The target was a Cro/Cl family transcriptional regulator.

Target sequence: MIKCHLSRLMGDRKLKISDVAESTGINRGTITRLYKETATRVDLEVINKLCEFFDCRIEELFEFIKE

Starting nanobody, numbered sequentially along the chain: QVQLVESGGGSVQAGGSLRLSCAASGNTDRLKTVGWFRQAPGKEREGVAALRIKYGIAYYADSVKGRFTVSLDNAKNTVYLQMNSLKPEDTALYYCAAEEVNLLKNIERQDLYTYWGQGTQVTVSA

Predicted starting complex, target first:
Amino acid sequence: MIKCHLSRLMGDRKLKISDVAESTGINRGTITRLYKETATRVDLEVINKLCEFFDCRIEELFEFIKE
Amino acid sequence: QVQLVESGGGSVQAGGSLRLSCAASGNTDRLKTVGWFRQAPGKEREGVAALRIKYGIAYYADSVKGRFTVSLDNAKNTVYLQMNSLKPEDTALYYCAAEEVNLLKNIERQDLYTYWGQGTQVTVSA
Repeated sequence: MIKCHLSRLMGDRKLKISDVAESTGINRGTITRLYKETATRVDLEVINKLCEFFDCRIEELFEFIKE
Repeated sequence: QVQLVESGGGSVQAGGSLRLSCAASGNTDRLKTVGWFRQAPGKEREGVAALRIKYGIAYYADSVKGRFTVSLDNAKNTVYLQMNSLKPEDTALYYCAAEEVNLLKNIERQDLYTYWGQGTQVTVSA
């Protein structure tokens, strides 16, 4: 299972979905689906932007959990 | 918490130069973007310049391009605004602002910045 940590990264910085959308140019719906963990697809470009935005490694954004 | 303190303001004749400093203290290793803003009497606060700390990339408002330069001294946790060829229209209260993320778009918008200094006055006489 892949766990998306976007909500935690945003919570640590008290960011709203609108803040992320306006600061990155990523579609608000895309951010919402990642935030609510309902996304089944993500473009590599979105991953690039989020990692740059948070200045984080990809493993801080997505975690593979066995079982 | 992050605290920002501006300094280096003052009075200068048109054509002169000033260098503003924004000293950051507290949890400063989390800061990714720093911006300079200004507010002239009776006007809205506007973005002047901005820097993404990791990359040194800068934004400049059209009204200051070629005259103002933003730079960073990581060792001192201080961001500078070098202001050359100053004009009376540059008279304003100048603010330093910072954010814990790299602003990829709309870096000039004040509502995207969380931390703010109290401002330093710059007065340029004709």

All structures and binding effects here are computed estimates that would need checking by experiment.

The first candidate had lysine in place of Asn106 and isoleucine in place of Leu112, both in the nanobody's CDR3. Predicted affinity fell. Asn106 had hydrogen-bonded to the backbone of target Glu22, which the lysine only grazed. The isoleucine gained contact with target Asp19. The lost bond may have mattered, but the substitutions could not be judged separately, and the starting design remained the parent.

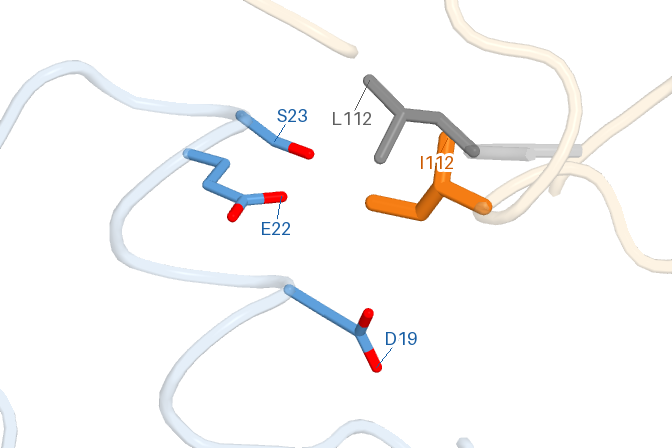
Isoleucine in place of Leu112 near target Asp19, Glu22 and Ser23, with the old side chain gray, the new one orange and target residues blue. The close-ups each come from a single predicted structure, whose polar contacts are dashed; the discussion ignores those that don't recur across predictions.

With isoleucine in place of Leu104 in CDR3, computed binding went down. Both residues made a backbone hydrogen bond with target Ser23 and lay against target Thr24, Lys49 and Glu52. The contacts did not explain the drop, though a side chain that branches closer to the backbone may fit less comfortably.

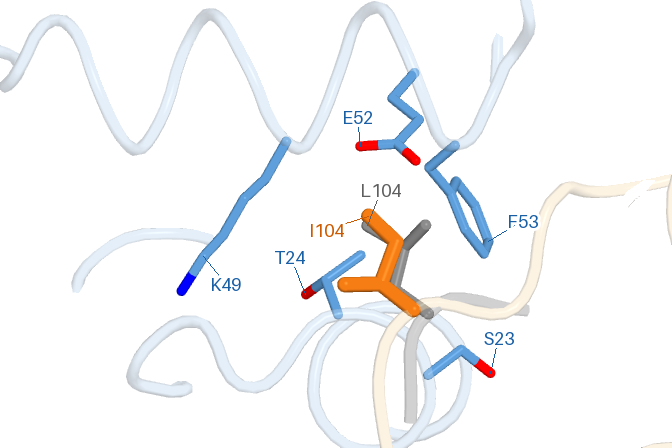
Isoleucine in place of Leu104, with target Ser23, Thr24, Lys49, Glu52 and Phe53.

Lysine in place of Arg30 in CDR1, together with histidine in place of Asn106, gave a predicted loss. Position 30 no longer held a positive charge near target Arg13, but the histidine failed to keep the hydrogen bond to the target's Glu22 backbone. Any relief from repulsion was apparently too small to compensate.

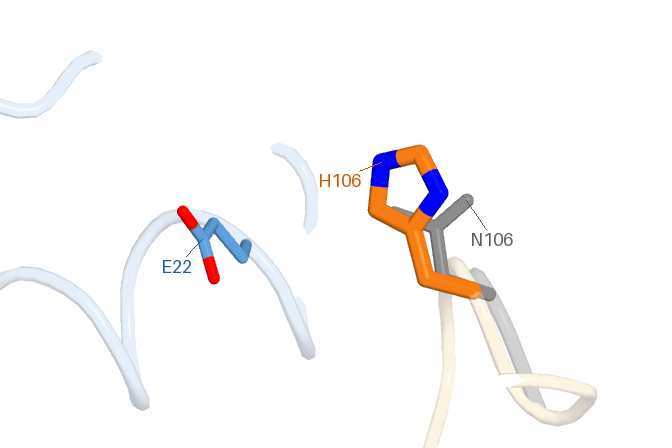
Histidine in place of Asn106, beside target Glu22.

The next candidate combined leucine in place of Tyr55 in CDR2 with valine in place of Leu104, and the modelled interface deteriorated sharply. Tyr55 had only brushed target Glu52, whereas Leu104 had been well embedded. The variant could not be placed reliably on the target. Shortening residue 104 was a plausible cause, although this pair did not isolate it.

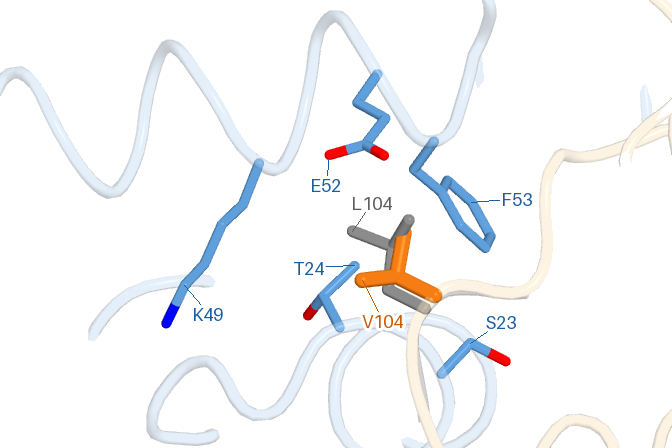
Valine in place of Leu104, with target Ser23, Thr24, Lys49, Glu52 and Phe53.

Glutamate in place of Arg30 left predicted affinity about the same, so the parent was kept. The charge reversal might have attracted target Arg13, but the glutamate found no lasting partner. Nearby, the nanobody's Lys32 lost its salt bridge to target Asp55.

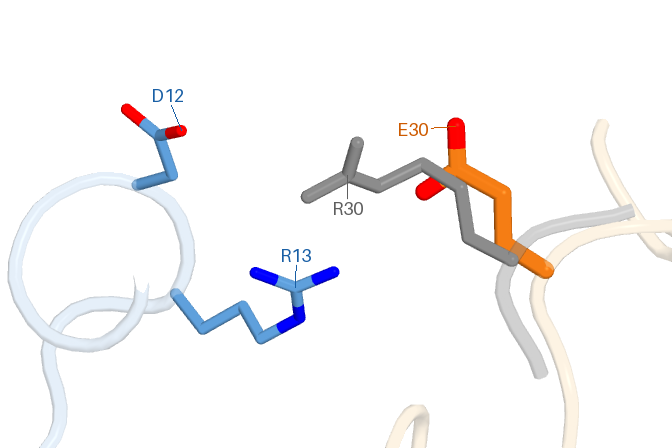
Glutamate in place of Arg30, with target Asp12 and Arg13.

Alanine in place of Val101 in CDR3, paired with isoleucine in place of Leu112, was computed to be strongly unfavorable. Val101 had rested on target Phe53 and Phe54, and no dependable binding geometry emerged for the variant. Alanine would cover less of those aromatic rings, though the other substitution may also have contributed.

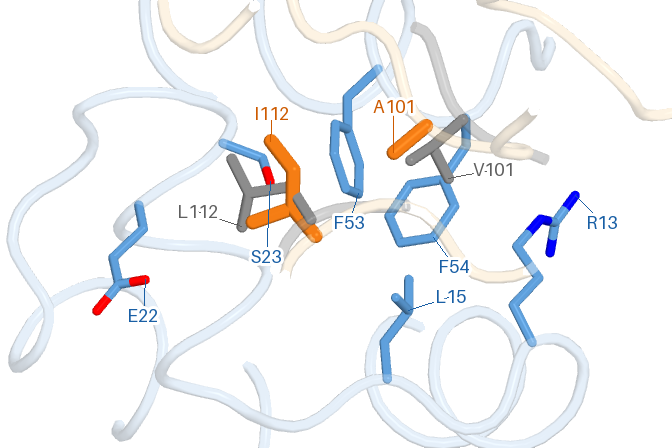
Alanine in place of Val101 and isoleucine in place of Leu112, laid onto the parent's pose, with target Arg13, Leu15, Glu22, Ser23, Phe53 and Phe54.

Computed binding hardly moved with histidine in place of Lys105 in CDR3, and the substitution was not kept. The backbone hydrogen bond to target Ser23 survived, while packing spread from target Gly25 to include Ser23 and Thr24. This position seemed to contribute mainly through its backbone.

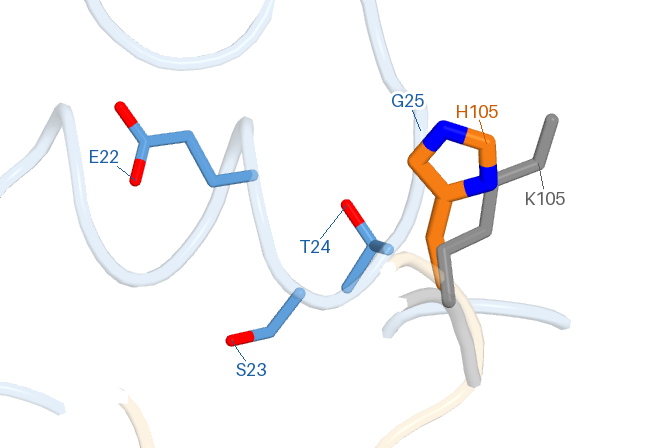
Histidine in place of Lys105, with target Glu22, Ser23, Thr24 and Gly25.

Tyrosine in place of Lys32 in CDR1 brought a large predicted loss. The lysine had lain against target Asp55, in a loop, and formed a salt bridge with it. With tyrosine, the nanobody's position became uncertain. Since the bridge had vanished earlier without a net penalty, the ring's bulk may have mattered as well as the missing charge.

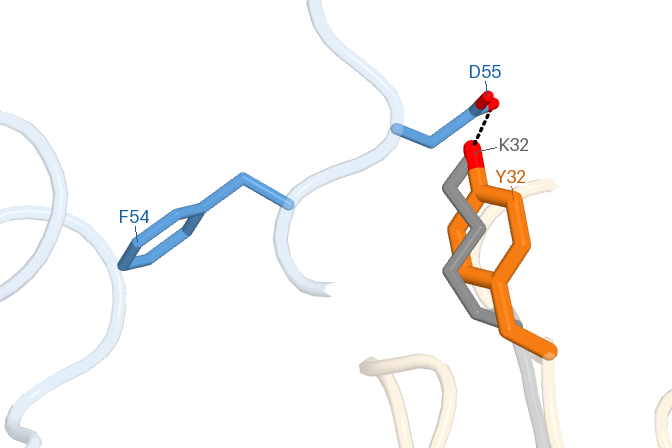
Tyrosine in place of Lys32, with target Phe54 and Asp55.

Isoleucine in place of Arg30 was computed to be roughly neutral and was not carried forward. Like glutamate, it removed the like-charge pairing with target Arg13 without making a stable contact, suggesting that this repulsion had cost little.

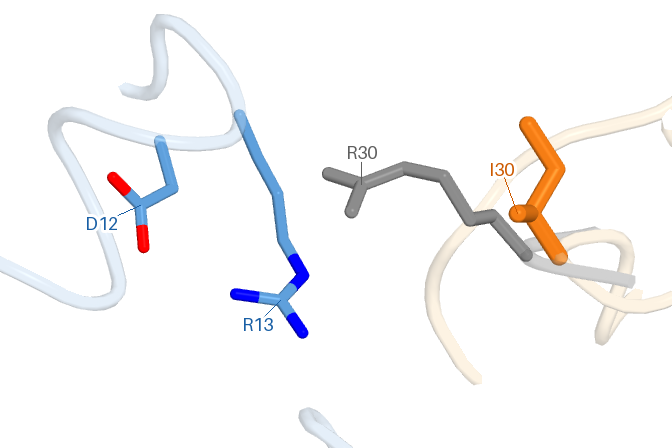
Isoleucine in place of Arg30, with target Asp12 and Arg13.

With lysine in place of Arg109 in CDR3, predicted affinity rose, and this candidate became the parent. Both side chains formed a salt bridge with target Glu22, so the differences lay around them. The nanobody's Asn106 and Leu112 now packed against Glu22, its Lys105 met target Thr24, and its Asp111 no longer sat close to Glu22's negative charge. The slimmer lysine may have let the loop settle better against this helix.

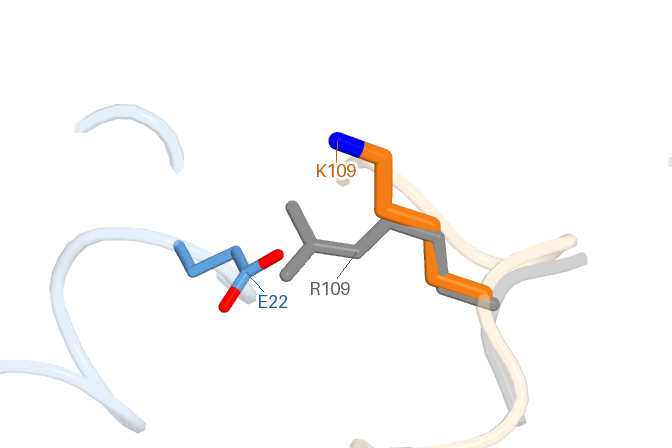
Lysine in place of Arg109, beside target Glu22.

On the new parent, leucine in place of Arg52 in CDR2 sent computed binding far down. The arginine had made no consistent target contact, yet the variant had no well-defined pose, so direct contacts offered no explanation. Arg52 may have supported the loops or supplied positive charge near an acidic surface.

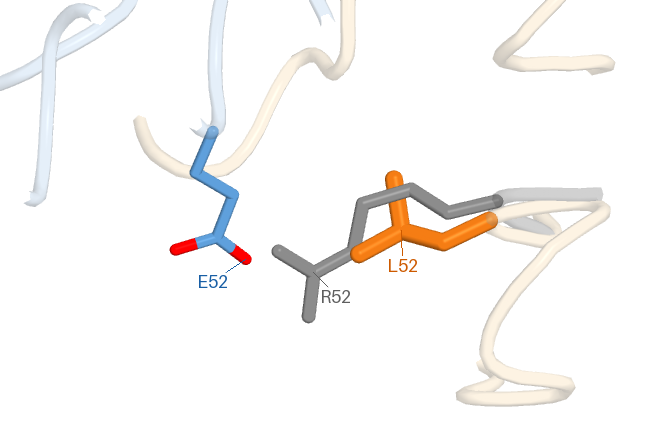
Leucine in place of Arg52, laid onto the parent's pose, with target Glu52.

Lysine in place of Asn106, this time alone, was computed to be unfavorable. It still lay against target Glu22 but lost the hydrogen bond to that residue's backbone. All the replacements tried here had lost this bond, suggesting that a short, well-placed amide was worth more than another positive charge.

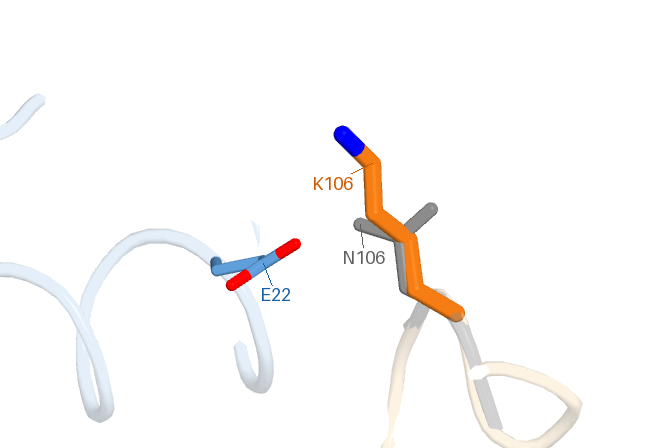
Lysine in place of Asn106, beside target Glu22.

Predicted affinity fell steeply with isoleucine in place of Val101. In this parent the valine sat against target Phe53, and adding a single methylene left the complex without a trustworthy arrangement. Together with the alanine-containing candidate, this hinted at a narrow size requirement.

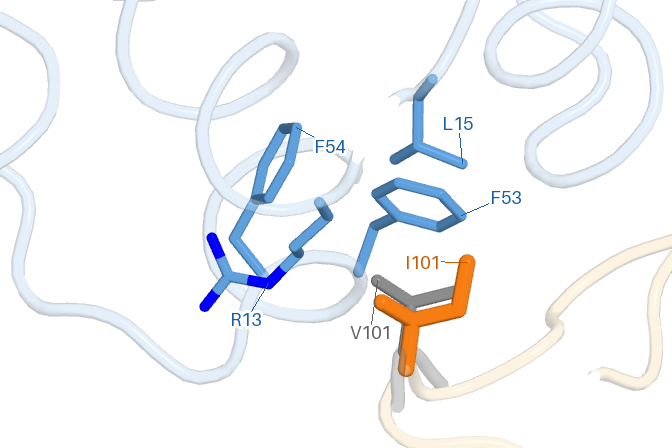
Isoleucine in place of Val101, with target Arg13, Leu15, Phe53 and Phe54.

Arginine in place of Tyr55, along with asparagine in place of Asp111 in CDR3, produced a predicted gain, and both passed into the next parent. Tyr55 had packed against target Glu52, whereas the arginine formed a salt bridge with it, and the nanobody's Arg52 also came into contact there. Asp111 had lacked a steady partner, but the neutral asparagine hydrogen-bonded to target Glu22. Both substitutions suited these acidic helices, and neither could be credited alone.

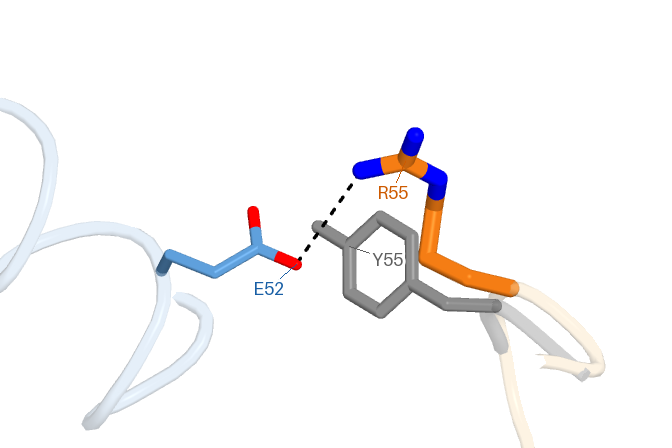
Arginine in place of Tyr55, beside target Glu52.

The modelled interface deteriorated greatly with tryptophan in place of Val101. The large ring kept contact with target Phe53 and also reached Arg13, Leu15 and Phe54, but the nanobody's Lys32 lost its salt bridge to target Asp55. Despite touching more of the target, tryptophan probably disturbed a close fit that suited valine.

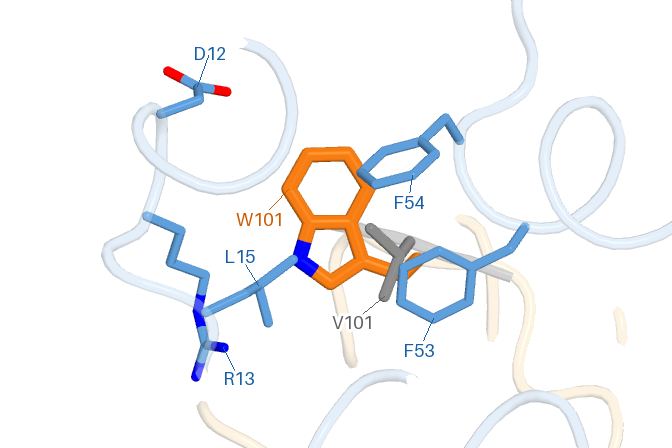
Tryptophan in place of Val101, with target Asp12, Arg13, Leu15, Phe53 and Phe54.

Tyrosine in place of Leu112 made computed binding go down. It kept leucine's packing on target Glu22 and added a hydrogen bond. However, Glu22 lost its salt bridge with the nanobody's Lys109, its hydrogen bond with Asn111 and its packing with Asn106. The tyrosine appeared to displace more than it supplied.

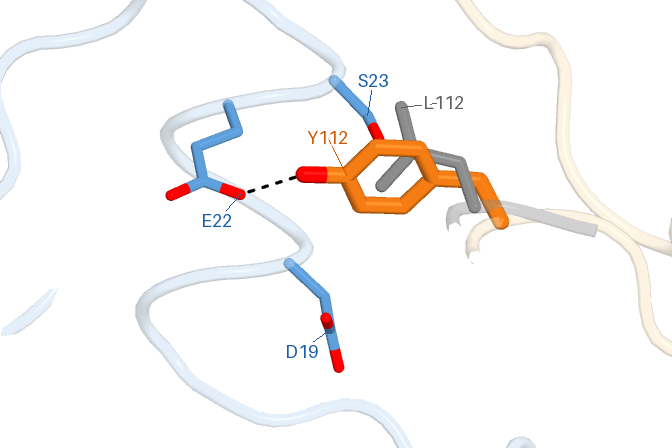
Tyrosine in place of Leu112, with target Asp19, Glu22 and Ser23.

Proline in place of Leu104 was computed to be highly unfavorable, and no convincing pose was found. Leucine had joined a backbone hydrogen bond to target Ser23 with packing on Thr24, Lys49 and Glu52. Proline lacks both leucine's reach and a backbone NH, and it constrains the loop, so either interaction could have suffered.

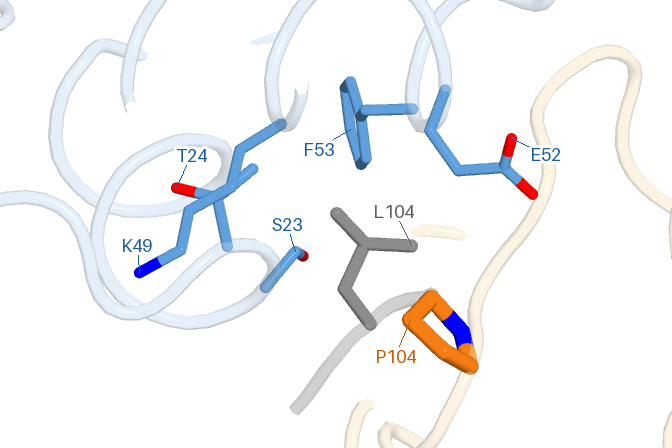
Proline in place of Leu104, with target Ser23, Thr24, Lys49, Glu52 and Phe53.

The best design carried arginine in place of Tyr55, lysine in place of Arg109 and asparagine in place of Asp111. Its predicted binding was far better than that of the start, with moderate confidence in the modelled interface.

Final sequence: QVQLVESGGGSVQAGGSLRLSCAASGNTDRLKTVGWFRQAPGKEREGVAALRIKRGIAYYADSVKGRFTVSLDNAKNTVYLQMNSLKPEDTALYYCAAEEVNLLKNIEKQNLYTYWGQGTQVTVSA

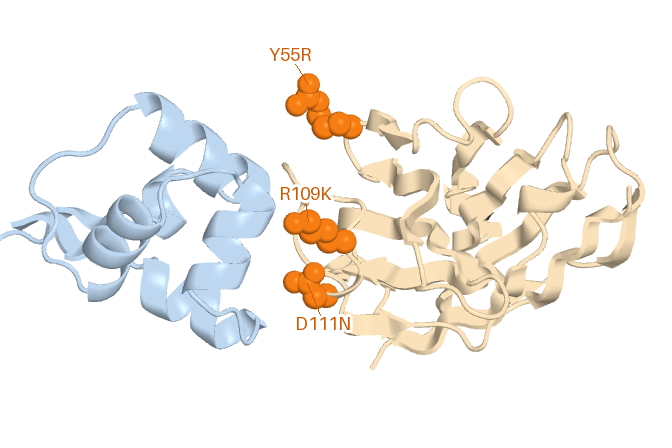
The final complex, with the target pale blue, the nanobody pale orange and the side chains that differ from the start as orange spheres.

The predictions favored a binder with a closely fitted CDR3: valine at 101 against target Phe53, and leucine at 104 against target Thr24, Lys49 and Glu52. Hydrogen bonds to the target's backbone accompanied this packing, from Asn102 (never varied) to Glu52 and Phe53, and from the backbone of residues 104 and 105 to Ser23.

Around that core, the preferred side chains complemented the target's acidic residues. In the final model, the nanobody's Lys32 and Lys54 paired with Asp55, and its Arg52 and Arg55 with Glu52. Target Glu22 took a salt bridge from Lys109, hydrogen bonds from Asn106 and Asn111, and packing from Leu112.

Positions 30 and 105 tolerated the single substitutions tried, without predicted benefit. The predictions argued against resizing or reshaping residues 101 and 104, replacing Lys32 or Arg52 with bulky uncharged residues, giving up the amide at 106, or crowding Glu22 with an aromatic ring at 112.